# Fitting a helical minibinder to a RimP domain protein

How do you grip a surface where greasy side chains lie among positive charges and exposed backbone? Hydrophobic groups favor burial, while polar groups pay for it unless they find a partner. That is the problem posed by this site on the ribosome maturation factor RimP C-terminal domain-containing protein from Aneurinibacillus migulanus.

The target sequence: MGFKKAHMNRMSSVFQSHIGKNVKIKTKDRKIHEGYIEKIDNENVYVAVPRTKKAEKKIKTNGNRFRRRHFTSTVVPLTSIGAFWLD

The starting binder, 66 residues long: SSEEERAAAIALRIVQRIAEGLESPEEIERFMRALRRLQRRFGNDEVLSVLLESALFWLEEELERQ

Folding the sequences together gives this model.
């Protein structure tokens, strides 16, 4: 785990400076999480992923605000991240 | 700049190949050398630097698994 803790700290710092921005994360088990960064803690990044439901309609409230019911909060452990992309 | 965008695109393609399952230690080592070259060239770009570092860690783990 040599420099891996320092890497996790650097990655966390990058995510912290991009809260509210889009991210695409590929985990080491090859799953993809795409959405916007809600928050980060010492162990995880929390990604708001749009619900892709055939029966669900997206509704904006107060003009430009996203409603929370259109997004699912997904917890991604920092140690599980293989790659990420920020927009 | 367009060079930074191209470097990010190259790193992205390498990571996508990792996700698809690399075939051989030689291919992994070739990609690691390419990523290290990018890392030296773009060391002042914090976001790109962390992206490249993440990909290198993942490739190192994959090489050990082989």
């Amino acid at each position: 785990m040599g420099f891996k803790k320092a890497h996790m700290n650097r990655m966390s710092s990058v995510f912290q400076s991009h809260i509210g921005k889009n991210v695409k994360i590929k985990t080491k088990d090859r799953k993809i999480h795409e959405g916007y960064i809600e928050k980060i803690d010492n162990e995880n990044v929390y990604v708001a992923v749009p619900r892709t439901k055939k029966a669900e309609k997206k509704i904006k409230t107060n003009g430009n605000r996203f409603r929370r019911r259109h997004f699912t909060s997904t917890v991604v452990p920092l140690t599980s991240i293989g790659a990420f992309w920020l927009d | 700049s367009s060079e930074e965008e191209r470097a990010a695109a190259i790193a992205l393609r390498i990571v996508q190949r990792i996700a698809e399952g690399l075939e051989s230690p030689e291919e992994i080592e070739r990609f690691m050398r390419a990523l290290r070259r990018l890392q030296r060239r773009f060391g002042n770009d914090e976001v790109l630097s962390v992206l490249l570092e993440s990909a290198l860690f993942w490739l190192e783990e994959e090489l050990e698994r082989q």

Every structure and binding outcome here comes from prediction, and none from measurement.

The target offers a helix carrying F3, H7, R10, M11 and V14, beside strands carrying K26 and G82 through L86. At the start, binder helix 3 lies against the target helix and reaches the strands, while binder helix 1 covers target K26, A83 and W85. Each mutant is compared with the parent sequence, meaning the best design so far.

## F57S + E61D

F57S + E61D likely makes the binder looser than the parent sequence. On binder helix 3, F57 rests against target F3, K4 and H7, while E61 forms salt bridges with target K4 and K28. Serine removes the ring and aspartate shortens the acid's reach. The mutant has no reliable modelled pose, and either edit could be responsible.

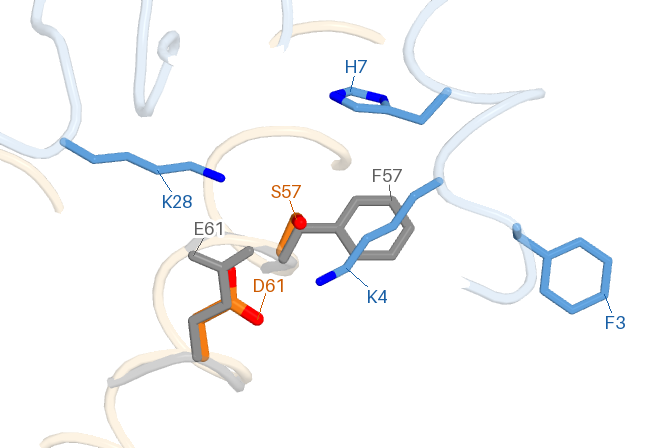
F57S + E61D laid onto the parent's pose near target F3, K4, H7 and K28, with old side chains gray, new ones orange and target residues blue. Each close-up shows one of several predicted models, with close polar atoms joined by dashes; the text follows the consensus of the predictions, so the two can differ.

## L51Q

The predicted verdict on L51Q is that it strongly stabilizes binding. The leucine on binder helix 3 touches target F84. Glutamine keeps that contact and adds a hydrogen bond to the same residue's backbone, plausibly satisfying a polar group that leucine can only cover. The edit is carried forward.

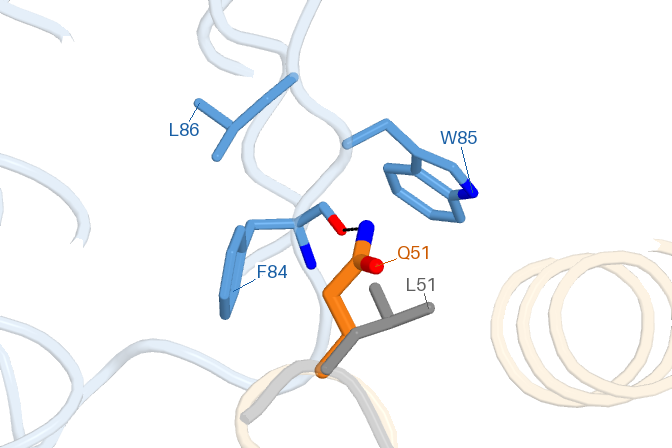
L51Q beside target F84, W85 and L86.

## V47L + S54M

Set against the parent sequence, V47L + S54M has far inferior predicted binding. Binder V47 only grazes target V14, H18 and L86, while binder S54 hydrogen-bonds to the backbone of target G82. Methionine gives up the hydroxyl, and both edits add bulk. Crowding is a reasonable guess, though no dependable pose emerges to confirm it.

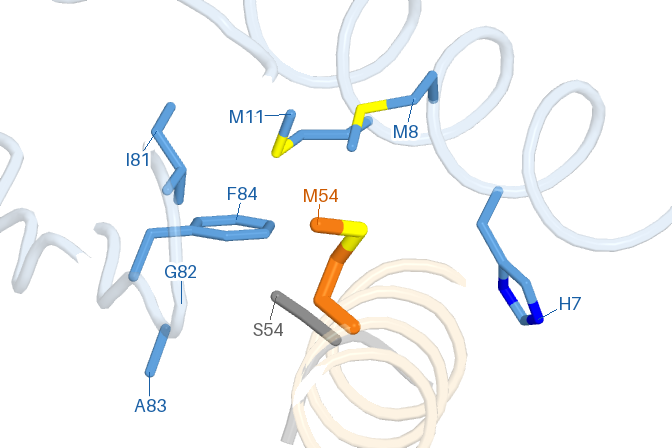
S54M among target H7, M11, G82 and F84.

## A19Y + F57H

As a mutant of the parent sequence, A19Y + F57H is predicted to be a weaker binder. On helix 1, tyrosine preserves alanine's contact with target K26 and hydrogen-bonds to the backbones of target K26 and A83, but loses target W85. Histidine at binder position 57 no longer holds target F3, K4 and H7, a loss that may outweigh anything the tyrosine offers.

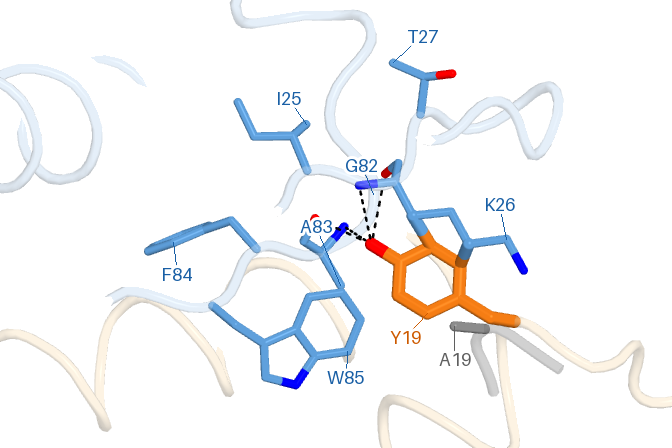
A19Y near target K26, A83 and W85.

## F57M + E61P

F57M + E61P likely makes a much looser binder than the parent sequence. Methionine still reaches target F3, K4 and H7, but proline abandons the salt bridges to target K4 and K28. Proline also lacks the amide hydrogen that a helix relies on, so it may unsettle binder helix 3. Its effect cannot be separated from that of losing the ring.

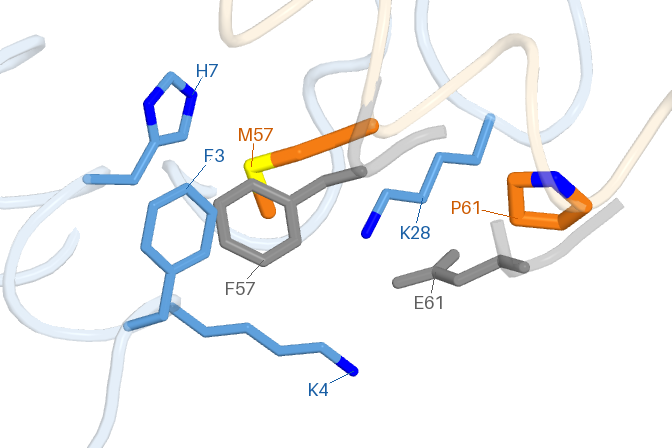
F57M + E61P facing target F3, K4, H7 and K28.

## V15A + E53W

For V15A + E53W, the computed verdict is a large destabilization of binding. Trimming binder V15 leaves only a faint touch on target W85. Binder E53 hydrogen-bonds to target H7 and pairs with target R10, whereas tryptophan leans on target F3 instead. Both helices thus give up apparently well-matched contacts.

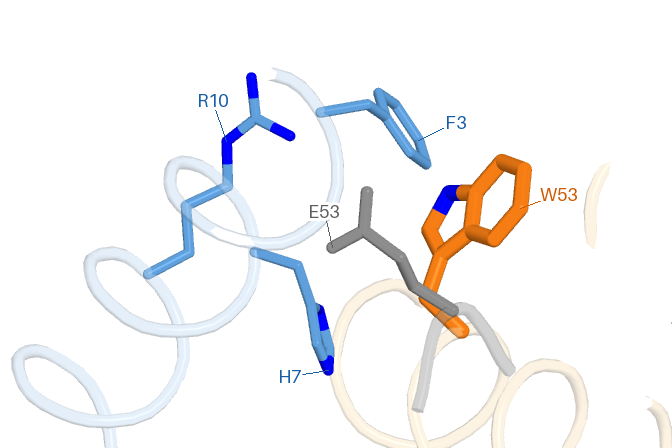
E53W with target F3, H7 and R10.

## A19F + G21R

Compared with the parent sequence, A19F + G21R shows superior predicted binding. Where alanine meets target K26 and W85, phenylalanine spreads across target K24, I25, K26, I32 and A83, keeping the backbone hydrogen bond to K26. Binder G21 brushes target R30, and the arginine finds no lasting partner.

The broader packing may explain the gain, although the ring is never tested alone, and binder Q51 and S54 lose their hydrogen bonds to the backbones of target F84 and G82. Both edits join the parent sequence.

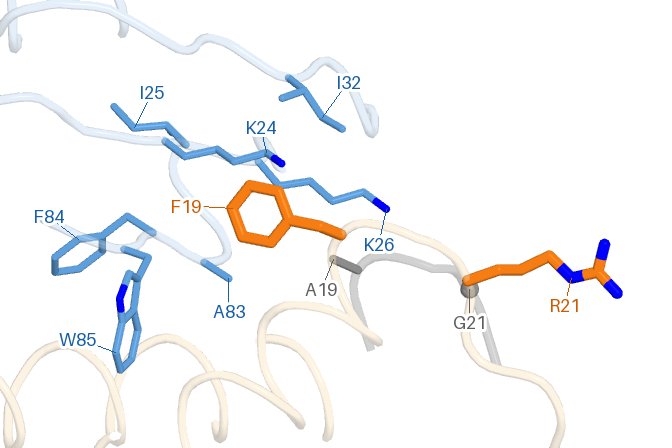
A19F + G21R near target K24, I25, K26, I32 and A83.

## F57D

F57D is expected to be a far weaker binder than the parent sequence. Phenylalanine lies against target F3 and H7. Aspartate keeps the first, loses the second and gains salt bridges to target K4 and K28, while binder V15 slips off target W85. This lone edit suggests that charge pairing here cannot replace an aromatic face.

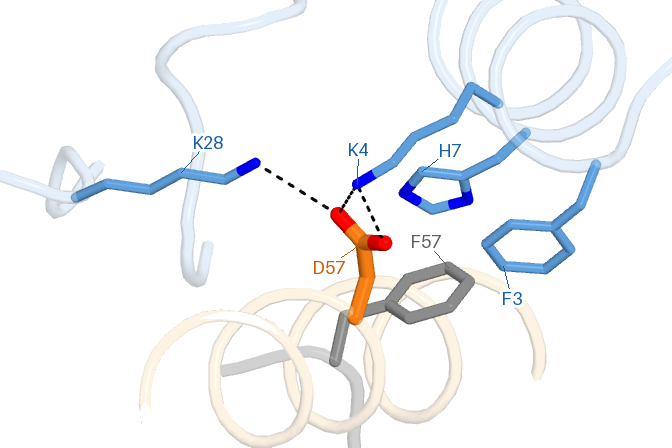
F57D among target F3, K4, H7 and K28.

## V50F + F57V

Relative to the parent sequence, V50F + F57V likely loosens binding greatly. Binder V50 nestles among target R10, M11, V14 and F84, where phenylalanine may be too large. Valine at binder position 57, conversely, may be too short for target F3 and H7. The prediction settles on no trustworthy pose, so both ideas remain conjecture.

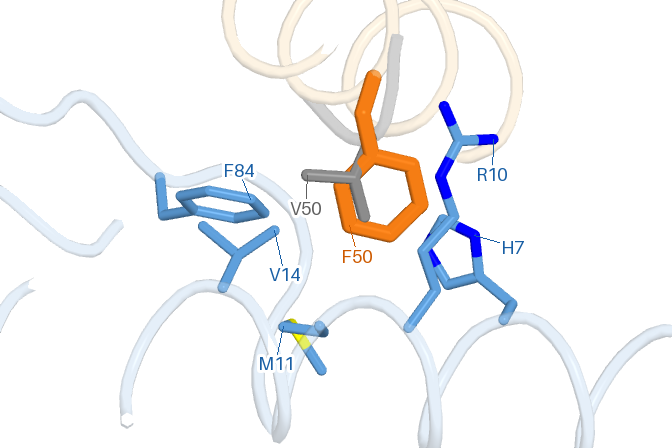
V50F against target R10, M11, V14 and F84.

## E46D + E61T

The prediction for E46D + E61T is that it strongly destabilizes binding. Binder E46 touches target V14 and binder E61 skims target K28, and neither replacement keeps a steady contact. Binder A11 and L12 also part from target W85. These modest changes hardly explain so large a drop, though aspartate and threonine both favor helices less than glutamate does.

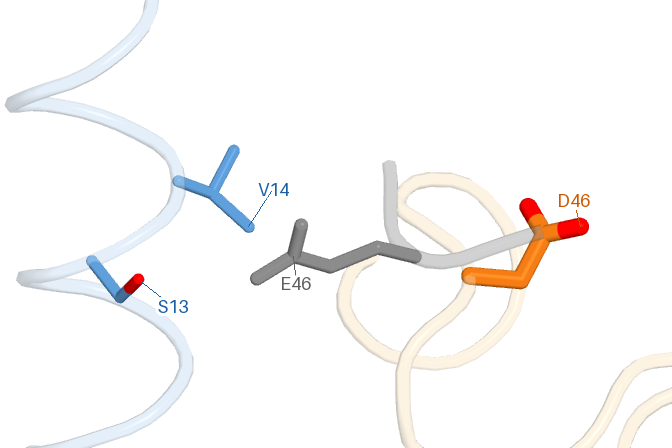
E46D beside target S13 and V14.

## L12Q + E20Q

Next to the parent sequence, L12Q + E20Q has much inferior modelled binding. Glutamine at binder position 12 still meets target W85, but an amide is probably a poorer cover for that ring than leucine. Binder position 20 goes from grazing target K26 to making a backbone hydrogen bond with it, while binder F19 loses its own bond there and its contact with target A83.

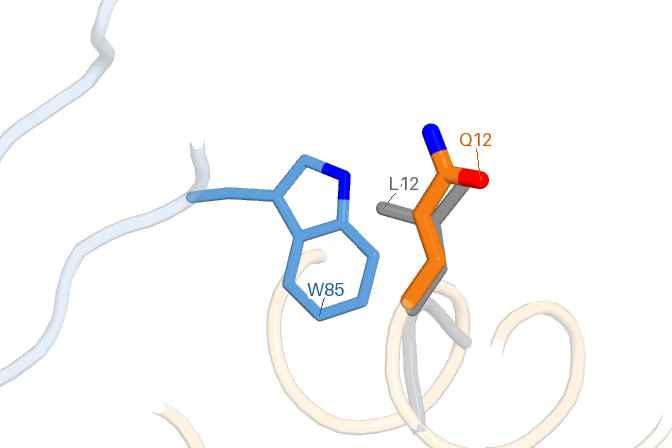
L12Q against target W85.

## W58H + E61R

As a mutant of the parent sequence, W58H + E61R is predicted to be a stronger binder. Histidine keeps tryptophan's contacts with target K26 and G82 and releases target T27 and K28. Arginine lies against target K28, which glutamate only skims, despite their like charges.

These local contacts do not explain the gain. A shift in helix 1 might, since binder Q16 and F19 now reach target W85, and binder E20 pairs with target K24. Both edits are kept.

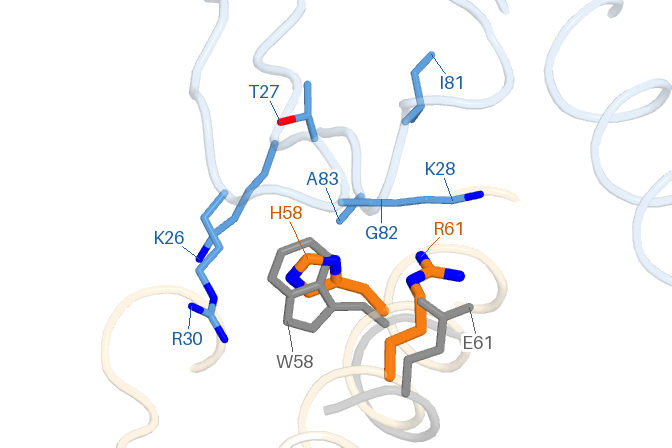
W58H + E61R near target K26, T27, K28 and G82.

## E46K + F57Y

E46K + F57Y likely leaves the binder neither tighter nor looser than the parent sequence. Tyrosine covers target F3 and H7 as phenylalanine does. Lysine forfeits the salt bridge that binder E46 now makes with target R10, so that pairing is either dispensable or offset by the tyrosine. The parent sequence stays as it is.

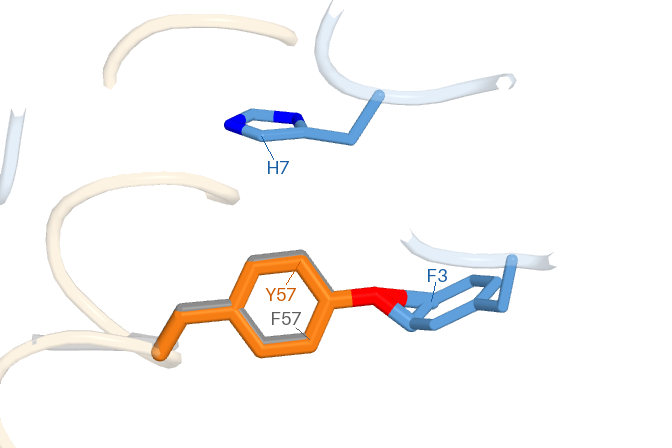
F57Y beside target F3 and H7.

## S54V + H58T

The computed verdict on S54V + H58T is a sharp destabilization of binding. In the parent, binder S54 hydrogen-bonds to target H7 and touches target F84. Valine meets target H7, M11 and G82 but has no hydroxyl. Threonine at binder position 58 bonds to the backbone of target G82 while losing histidine's contact with target K26. Both newcomers are beta-branched, which may also strain helix 3.

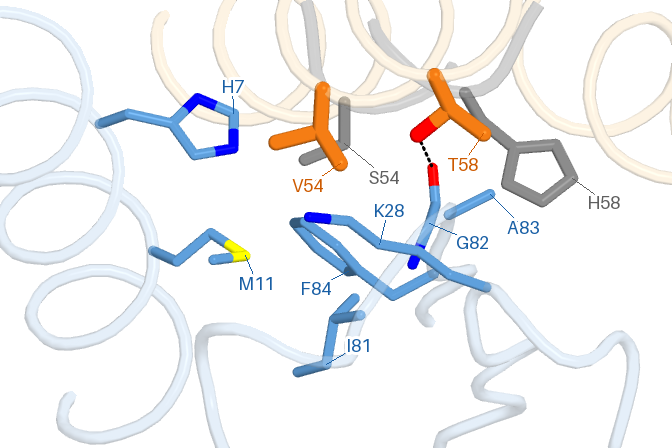
S54V + H58T among target H7, M11, G82 and F84.

## Q16V

Set against the parent sequence, Q16V is far inferior in predicted binding. The glutamine on binder helix 1 reaches target W85, while the shorter valine makes no stable contact. The change seems to spread, as binder F19 leaves target A83 and W85 and binder E20 loses its salt bridge to target K24.

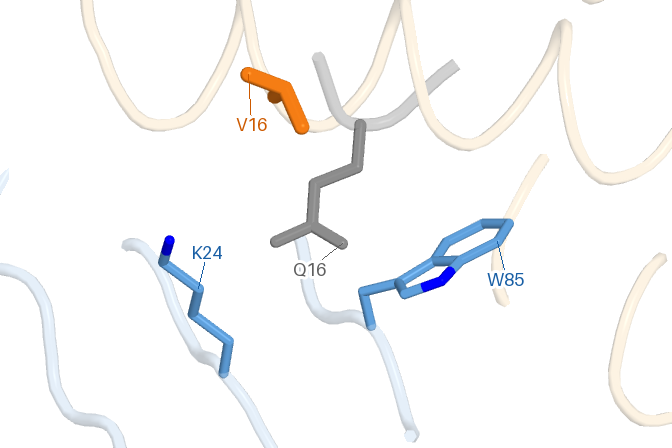
Q16V near target K24 and W85.

## V50G + H58F

V50G + H58F is expected to bind much more weakly than the parent sequence. Glycine removes the side chain seated among target R10, M11, V14 and F84, and tends to loosen helices. Phenylalanine replaces a polar ring beside target K26 and G82 with a nonpolar one. No convincing pose results, so the vacated pocket is only a suspect.

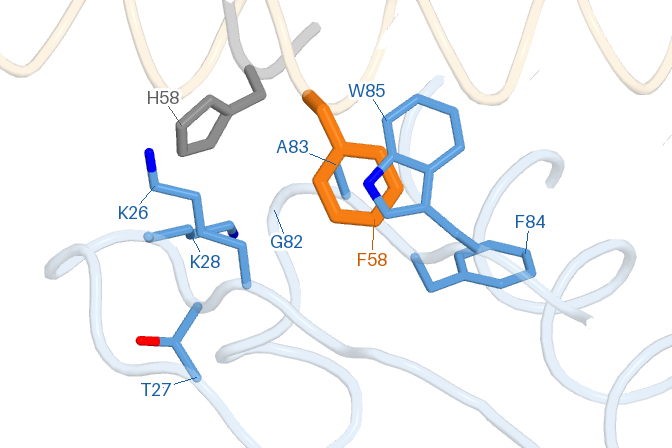
H58F laid onto the parent's pose near target K26, K28 and G82.

## The design with L51Q + A19F + G21R + W58H + E61R

The best design overall carries these edits. It has a confidently modelled interface and is predicted to bind far better than the start.

Its sequence: SSEEERAAAIALRIVQRIFERLESPEEIERFMRALRRLQRRFGNDEVLSVQLESALFHLERELERQ

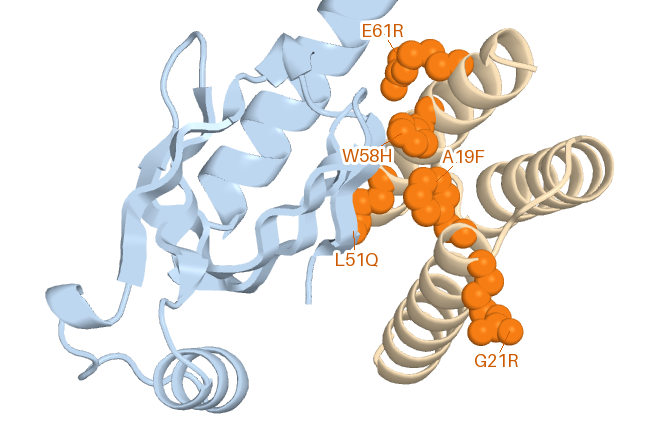
The final complex, with the target pale blue, the binder pale orange and side chains that differ from the start as orange spheres.

## What this target wants

On binder helix 3, the predictions favor a compact hydrophobe at 50 for the pocket around target M11, V14 and F84. They prefer glutamine at binder position 51, within reach of the target's strand backbone, where it bonds to L86 in the final model. Binder position 57 does best with phenylalanine or tyrosine against target F3 and H7. The binder's E53 and small, polar S54 complement target H7, with the acid also pairing with target R10.

On binder helix 1, the predictions favor surrounding target W85 with L12, V15, Q16 and F19. Further along helix 3, the binder's H58 and R61 are favored as a pair, for unclear reasons.

The evidence is cleanest at binder positions 16, 51 and 57, where single edits are tested. Taken together, the predictions argue against shortening Q16, putting an acid or a small residue at 57, greatly resizing V50, adding hydrophobic bulk at 54, or placing poor helix formers along helix 3.